# Minibinder variants against RNA polymerase sigma70 factor

The target is RNA polymerase sigma70 factor from Bacteroidota.

Target sequence: MEEQLFLKNINANKGIILKIVNLYADDSEDRKDLYQEIIYQAWKAVQGFKGEAKFSTWLYKISLNVSLTYLGKLKKHVKTFKNISIPAYEMPKELSERSDRLYRAIRQLNEVDRGLIMLHLDGYDNASISEITGITKNNAGVKLYRIKQQLTDILNKK

Starting binder: MTREEVEKLARKAIKLFYSGNPLNTEAGKKKEKKAFEIIEELEGYPYSKEIIEDAKMKVLLERFEKYLE

The predicted pose of the binder on its target:
């Protein structure tokens, strides 16, 4: 895929990246760094994209994988500009109290479960979640049932 | 087109965009193409960008509340 087409696809799907960085990075500098890292890793991987999945699905998978690696290492960034001009990070609009409460509750889940619930809320069924995450369809269903109880408990505190 | 009609179409496009099989099927491509066509038509209306962003969050919150029921 040529750079112009790649950047067009990234811009069309940027909302996925912004949502994921909000789940996995705590401050604006970390969100900016994670945003840039996701796009860079997607660019490096795009030659292997064969169109078997939708670009949005493929990008979702990369966004989650990069974010899990980012959290699993020290929060040090490596900026690289080889072979692509990374689009500027656009600061997200300040969220409503209800959406802030949603994101704060989800962030209390372990890192893998954050990805699962966000995929579910975006409308992916368990078979699709399995394809994206590598978790079995049945295990995704079991985890989503358990996550429901965890989030209910979190939101009913106090 | 009224603000309510713009918001209704925005919600439809958002639900189409994230629906279907993750594989690049003909059904999935058709839904995604429809979603992009709707968004492009809405971009000609005043305040459409703000209405679209609000619709994204409303759909997310609605799904979250339903999930917890």
């Amino acid at each position: 895929m040529e750079e112009q087409l790649f950047l067009k696809n990234i811009n069309a799907n940027k909302g996925i990246i912004l949502k994921i960085v909000n789940l996995y990075a705590d401050d604006s500098e970390d969100r900016k760094d994670l945003y840039q890292e996701i796009i860079y890793q997607a660019w490096k991987a795009v030659q292997g994209f064969k169109g078997e999945a939708k670009f949005s699905t493929w990008l979702y998978k990369i966004s989650l994988n990069v974010s899990l690696t980012y959290l699993g290492k020290l929060k040090k960034h490596v900026k690289t500009f080889k072979n692509i001009s990374i689009p500027a990070y656009e600061m997200p609009k300040e969220l409503s109290e209800r959406s802030d409460r949603l994101y704060r509750a989800i962030r209390q889940l372990n890192e893998v479960d954050r990805g699962l619930i966000m995929l579910h809320l975006d409308g992916y069924d368990n078979a699709s979640i399995s394809e994206i995450t590598g978790i079995t369809k049945n295990n995704a269903g079991v985890k989503l049932y358990r996550i429901k109880q965890q989030l209910t408990d979190i939101l009913n505190k106090k | 087109m009224t603000r309510e009609e713009v918001e209704k179409l925005a919600r439809k496009a958002i639900k189409l965009f994230y629906s279907g099989n993750p594989l690049n099927t003909e059904a999935g491509k058709k839904k995604e193409k429809k979603a992009f066509e709707i968004i492009e038509e809405l971009e000609g209306y005043p305040y459409s960008k703000e209405i679209i962003e609000d619709a994204k969050m409303k759909v997310l919150l609605e799904r979250f509340e339903k999930y917890l029921e």

All structures and outcomes here come from computed predictions, and none from measurement.

## Round 1: Y67E

With Y67E, predicted affinity falls far below that of the starting design, our first incumbent. The tyrosine, in binder helix 3, rests against target I117, H120, I147 and K148 and hydrogen-bonds to the backbone of L144 and K148. The variant has no reliable pose, probably because glutamate puts a charge where a ring covered largely nonpolar surface.

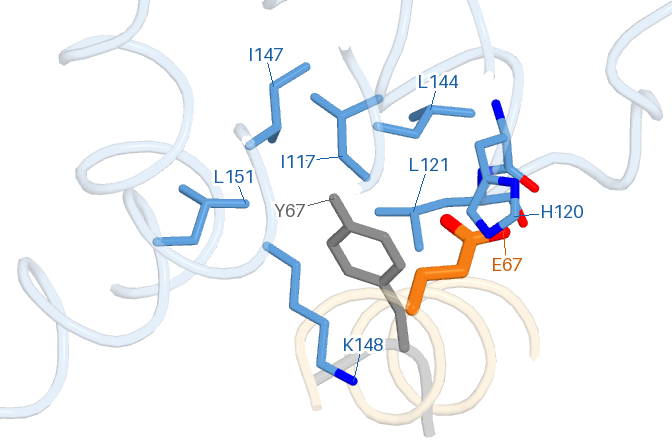
Y67E on the incumbent's pose, with the old side chain gray, the new one orange, and target residues including I117, H120 and I147 blue. Here and below, any dashes link polar atoms that lie close in one sampled model; only those that persist from model to model count as bonds in the text.

## Round 2: R63M

The R63M variant is predicted to bind much more weakly. In helix 3, the arginine touches target L121 and hydrogen-bonds to the backbone of L121 and D122. Methionine cannot donate those bonds, which may matter in this particular design, but no dependable complex emerges to confirm it.

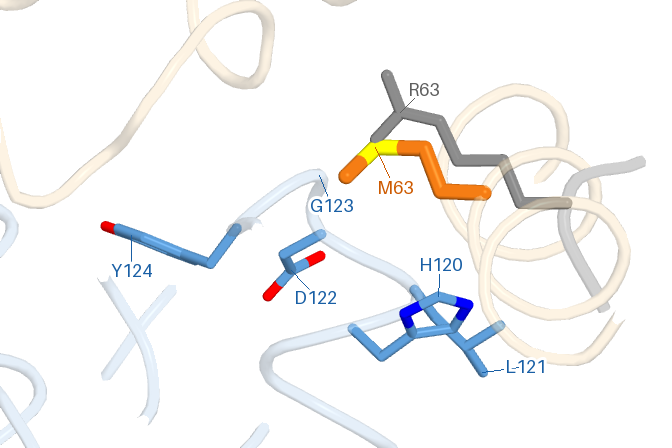
R63M on the incumbent's pose, near target L121 and D122.

## Round 3: L68E

L68E sharply lowers predicted affinity. This helix 3 leucine only grazes target K148, L151, T152 and L155, yet the variant cannot be placed with confidence. A carboxylate is plausibly costly beside the target's leucines, however light the original contact.

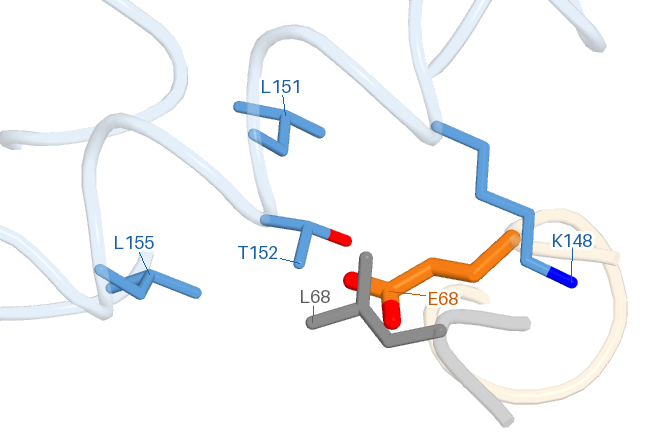
L68E on the incumbent's pose, beside target K148, L151, T152 and L155.

## Round 4: L23Y+R63F

Predicted affinity falls steeply with L23Y+R63F. Binder loop residue L23 lightly brushes target E52, A53, K54 and E131. Tyrosine adds bulk there, while phenylalanine removes the arginine's ability to bond to the target backbone. The resulting pose is uncertain, and the effects cannot be separated.

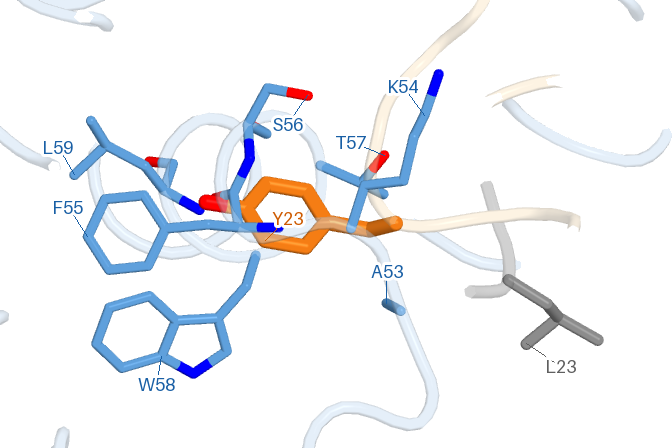
L23Y on the incumbent's pose, near target A53, K54 and T57.

## Round 5: P22Y+L61K

Together, P22Y+L61K give far weaker predicted binding. Binder loop residue P22 lies against target T57 and S128, its backbone bonding to K54 and T57. In helix 3, L61 contacts target R98 and L102. Tyrosine might crowd the loop, or lysine might repel R98; without a trustworthy pose, both remain conjectures.

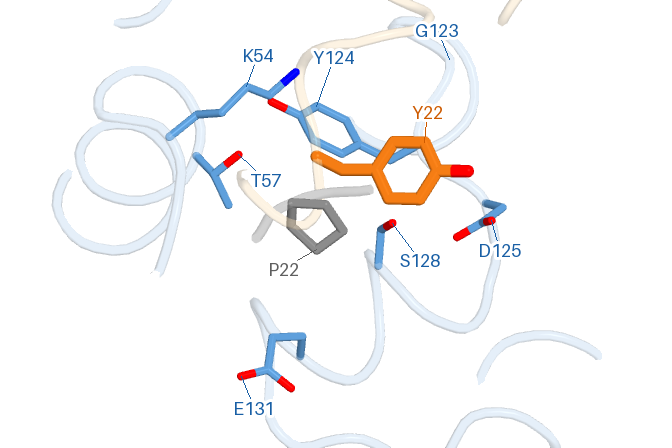
P22Y on the incumbent's pose, among target K54, T57 and S128.

## Round 6: S19W

S19W brings a large fall in predicted affinity, so the starting design remains the incumbent. The serine, in helix 1, has no persistent target contact, and the variant finds no convincing pose. Lost contacts cannot explain this, though the bulky indole may simply not fit.

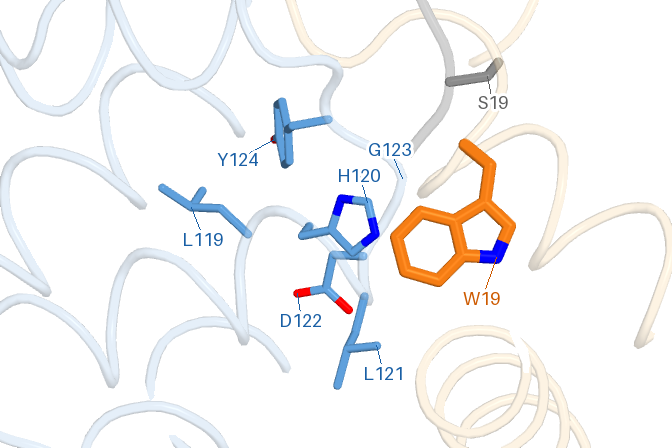
S19W on the incumbent's pose, near target L119 through Y124.

## Round 7: N21Q+Y67F

Predicted affinity rises with N21Q+Y67F, which becomes the incumbent. Binder position 21, in helix 1, trades a glancing contact with target K54 for one with S128. F67 gives up the tyrosine's hydrogen bonds but keeps its packing partners and adds target L144. Elsewhere, binder F17, L23 and F64 gain contacts with target N13, E131 and I106, respectively. The site around F67 may prefer a purely nonpolar ring, although this round isolates neither mutation.

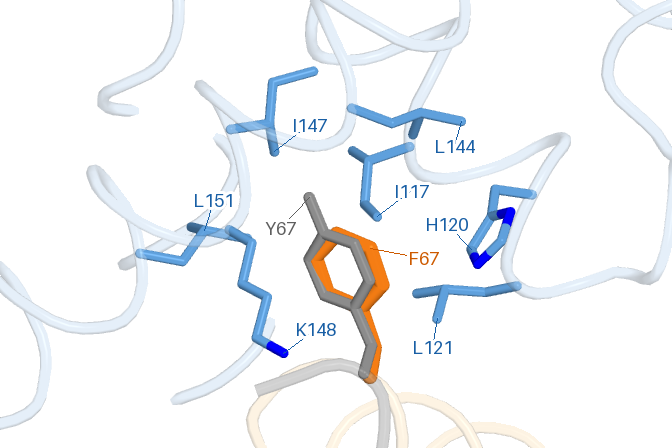
Y67F among target I117, H120, L144, I147 and K148.

## Round 8: E32D

The E32D variant is predicted to bind far more weakly. The helix 2 glutamate just reaches target N13, K54 and S56, whereas the shorter aspartate makes no lasting contact. The binder moves: its M57 gains target Y103, but its F17, L23 and F36 lose target N13, E131 and A12. Since charge is conserved, reduced reach or aspartate's poorer fit to a helix may be responsible.

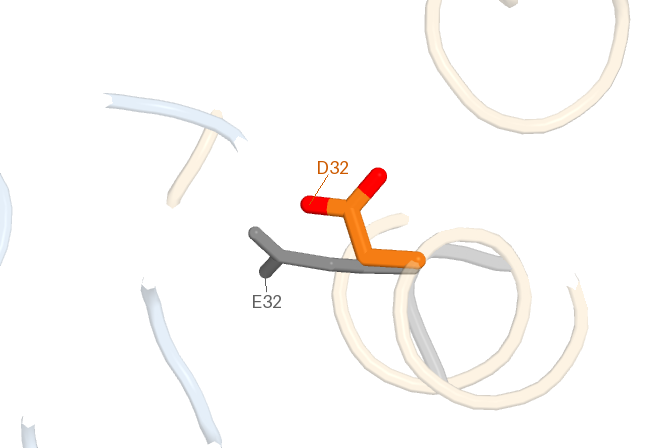
E32D with the old binder laid onto the new pose and no target residue near enough to draw.

## Round 9: Y18L+L23Y

Under Y18L+L23Y, predicted affinity drops a long way. Position 18, in helix 1, still touches target D122, but position 23 exchanges packing against target T57 and E131 for a faint contact with S56. The pose changes, bringing helix 3 onto target Y89, M91 and L95 while binder F17, F36 and L60 lose target N13, A12 and Y103. Both variants containing L23Y fare badly, but neither tests it alone.

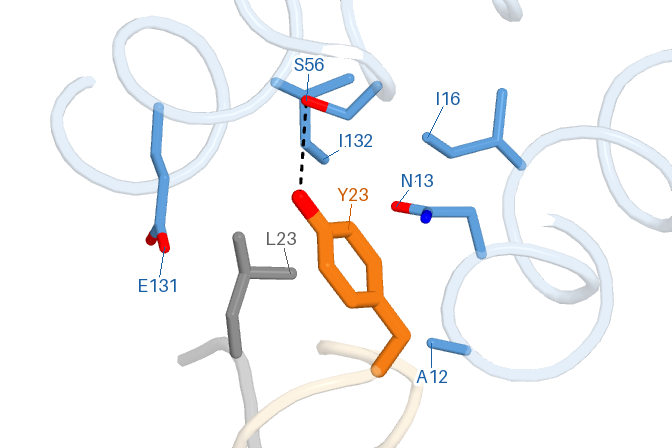
L23Y with the old binder laid onto the new pose, near target S56 and E131.

## Round 10: R63M

R63M, now made alongside Q21 and F67, raises predicted affinity and is carried forward. Methionine keeps the packing against target L121 without the backbone hydrogen bond. The binder repositions: its F17 leaves target N13 for G15, L18 and K19, and its Y18 and L23 lose target D122 and E131.

The same mutation is strongly unfavorable in round 2. Its value therefore depends on the rest of the binder, perhaps because Q21 and F67 permit a pose that no longer needs the arginine.

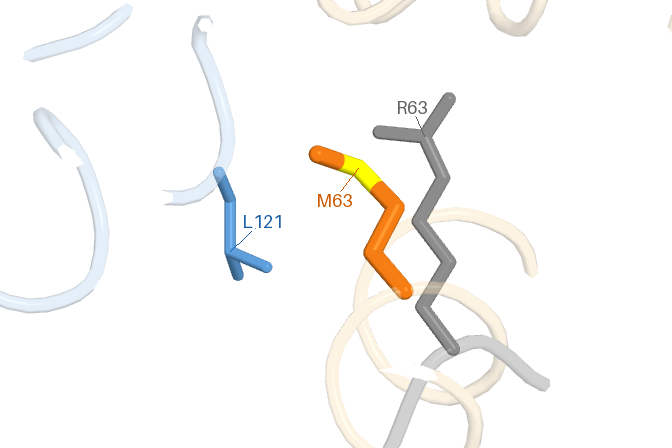
R63M beside target L121, with the old binder laid onto the new pose.

## Round 11: Y18D+E65Y

Much weaker binding is predicted for Y18D+E65Y. In the incumbent, Y18 lies against target K19 and M118 and hydrogen-bonds to N22, while E65, in helix 3, forms a salt bridge with target R98 and touches L102. The variant has no credible pose. Losing the ring, the charge pair or both could account for that.

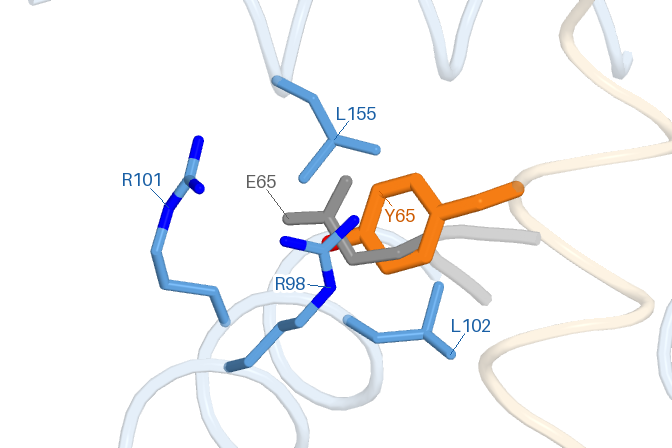
E65Y near target R98, R101, L102 and L155.

## Round 12: P22S

The P22S variant is predicted to bind more tightly and takes over as incumbent. Proline sits against target D122, G123 and Y124; serine instead hydrogen-bonds to the backbone of G123 and D125 and to the D125 side chain. Unlike proline, it can donate hydrogen bonds, which likely suits this polar loop. As the pose adjusts, binder Y18 bonds to target K19 and regains D122, and binder F17 moves to target S56.

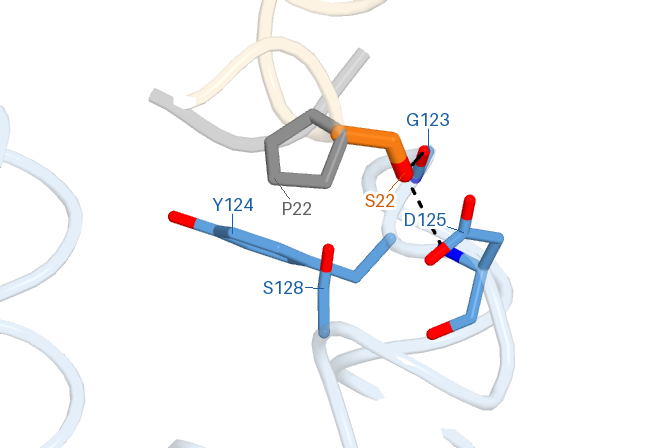
P22S near target G123, Y124 and D125, with the old binder laid onto the new pose.

## Round 13: F67Y

F67Y makes predicted affinity fall sharply. Phenylalanine nestles among target I117, H120, L144, I147 and K148, and restoring the hydroxyl leaves no reliable pose. This isolates position 67, at least in the present design. Burying a polar group may be costly in this pose, although the starting design accommodates it with hydrogen bonds.

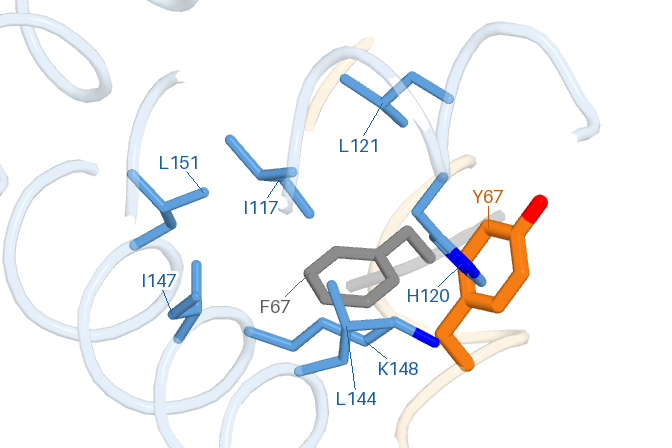
F67Y among target I117, H120, L144, I147 and K148.

## Round 14: F17Y

With F17Y, predicted affinity rises, and the mutation joins the incumbent. This helix 1 residue swaps packing against target S56 for a hydrogen bond to N13, and binder T25 gains contact with target A53. The chemical change matches round 13, but here the hydroxyl finds a polar partner, the likely source of the benefit.

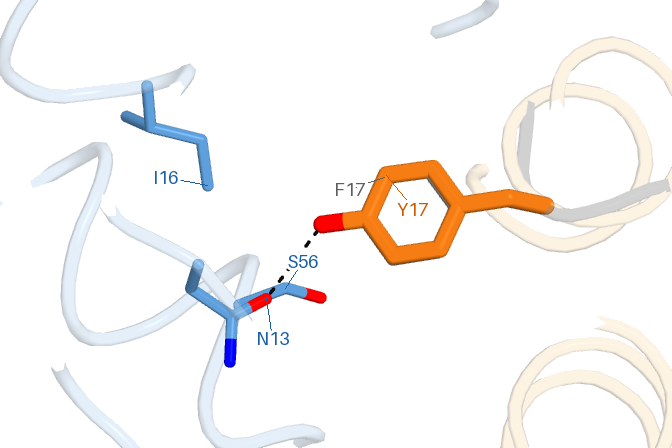
F17Y near target N13, I16 and S56.

## Round 15: G20V

G20V is predicted to weaken binding. This helix 1 position keeps its backbone hydrogen bond to target K54, but its neighbors rearrange. New bonds form to target K54 and S128, while the existing bonds from binder Y17, Q21 and T25 to target N13, K54 and E52 disappear. Glycine may allow a local shape that branched valine strains.

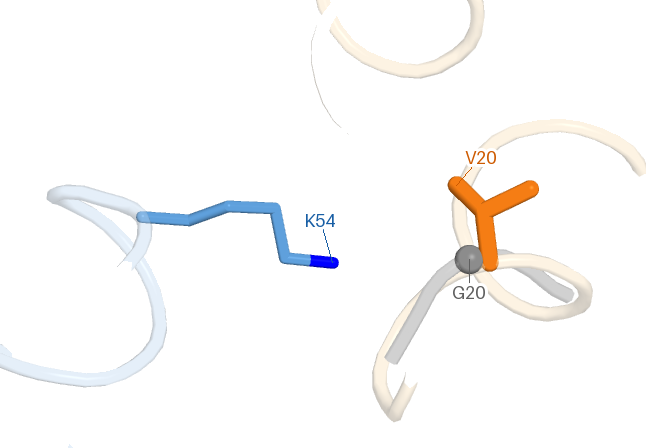
G20V beside target K54.

## Round 16: Y17H

Predicted affinity falls heavily with Y17H. Histidine loses the bond to target N13 and finds no stable replacement. Binder Y18 and Q21 also lose their bonds to target K19 and K54, though Q21 gains one to the target's D122 backbone. Histidine can hydrogen-bond, so its shorter reach is a plausible cause.

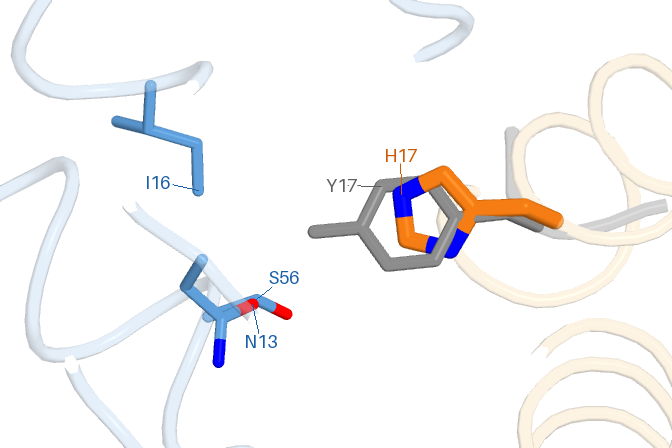
Y17H near target N13, I16 and S56.

## Round 17: L60Y

The L60Y variant is predicted to bind more weakly and is set aside. In helix 3, tyrosine retains the leucine's contacts with target L102 and L121 and adds K19, while binder M57 and M63 gain target Y103 and L121. These gains do not explain the decline; the larger ring may fit less comfortably.

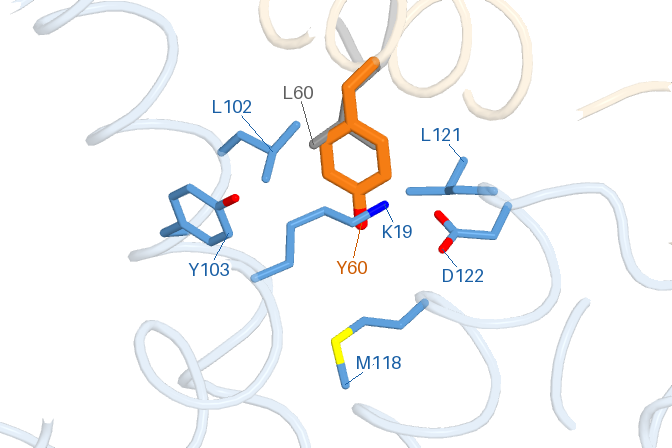
L60Y among target K19, L102 and L121.

## The final design: F17Y+N21Q+P22S+R63M+Y67F

The best design overall is the incumbent from round 14. It has a confidently modelled interface and is predicted to bind far more tightly than the start.

Final binder: MTREEVEKLARKAIKLYYSGQSLNTEAGKKKEKKAFEIIEELEGYPYSKEIIEDAKMKVLLEMFEKFLE

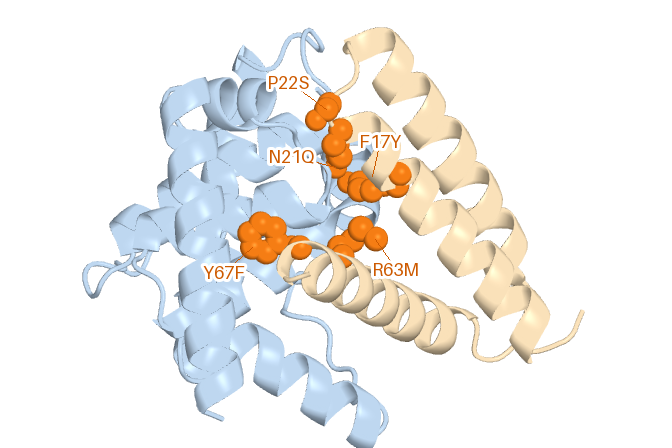
The final complex, with the target pale blue, the binder pale orange, and side chains that differ from the start as orange spheres.

## What this target wants from a binder

The predictions favor a nonpolar face on binder helix 3. M57, L60, L61 and F64 cover a target surface that includes L95, L102, L121 and L155. Binder F67 fits among target I117, L144 and I147, with binder L68 against target L151. Alongside, binder E65 pairs with target R98, and binder D54 bonds to target Y89.

Elsewhere they favor well-placed hydrogen bonds: binder Y17 to target N13, Y18 to K19, Q21 to K54 and Y124, S22 to the G123–D125 loop, and E32 to S56. Glycine is preferred to valine at binder position 20, and methionine helps at 63 only in the design already carrying Q21 and F67.

They disfavor glutamate at binder positions 67 and 68, a restored hydroxyl at 67, bulky rings at 19 and 60, and shorter side chains at 17 and 32.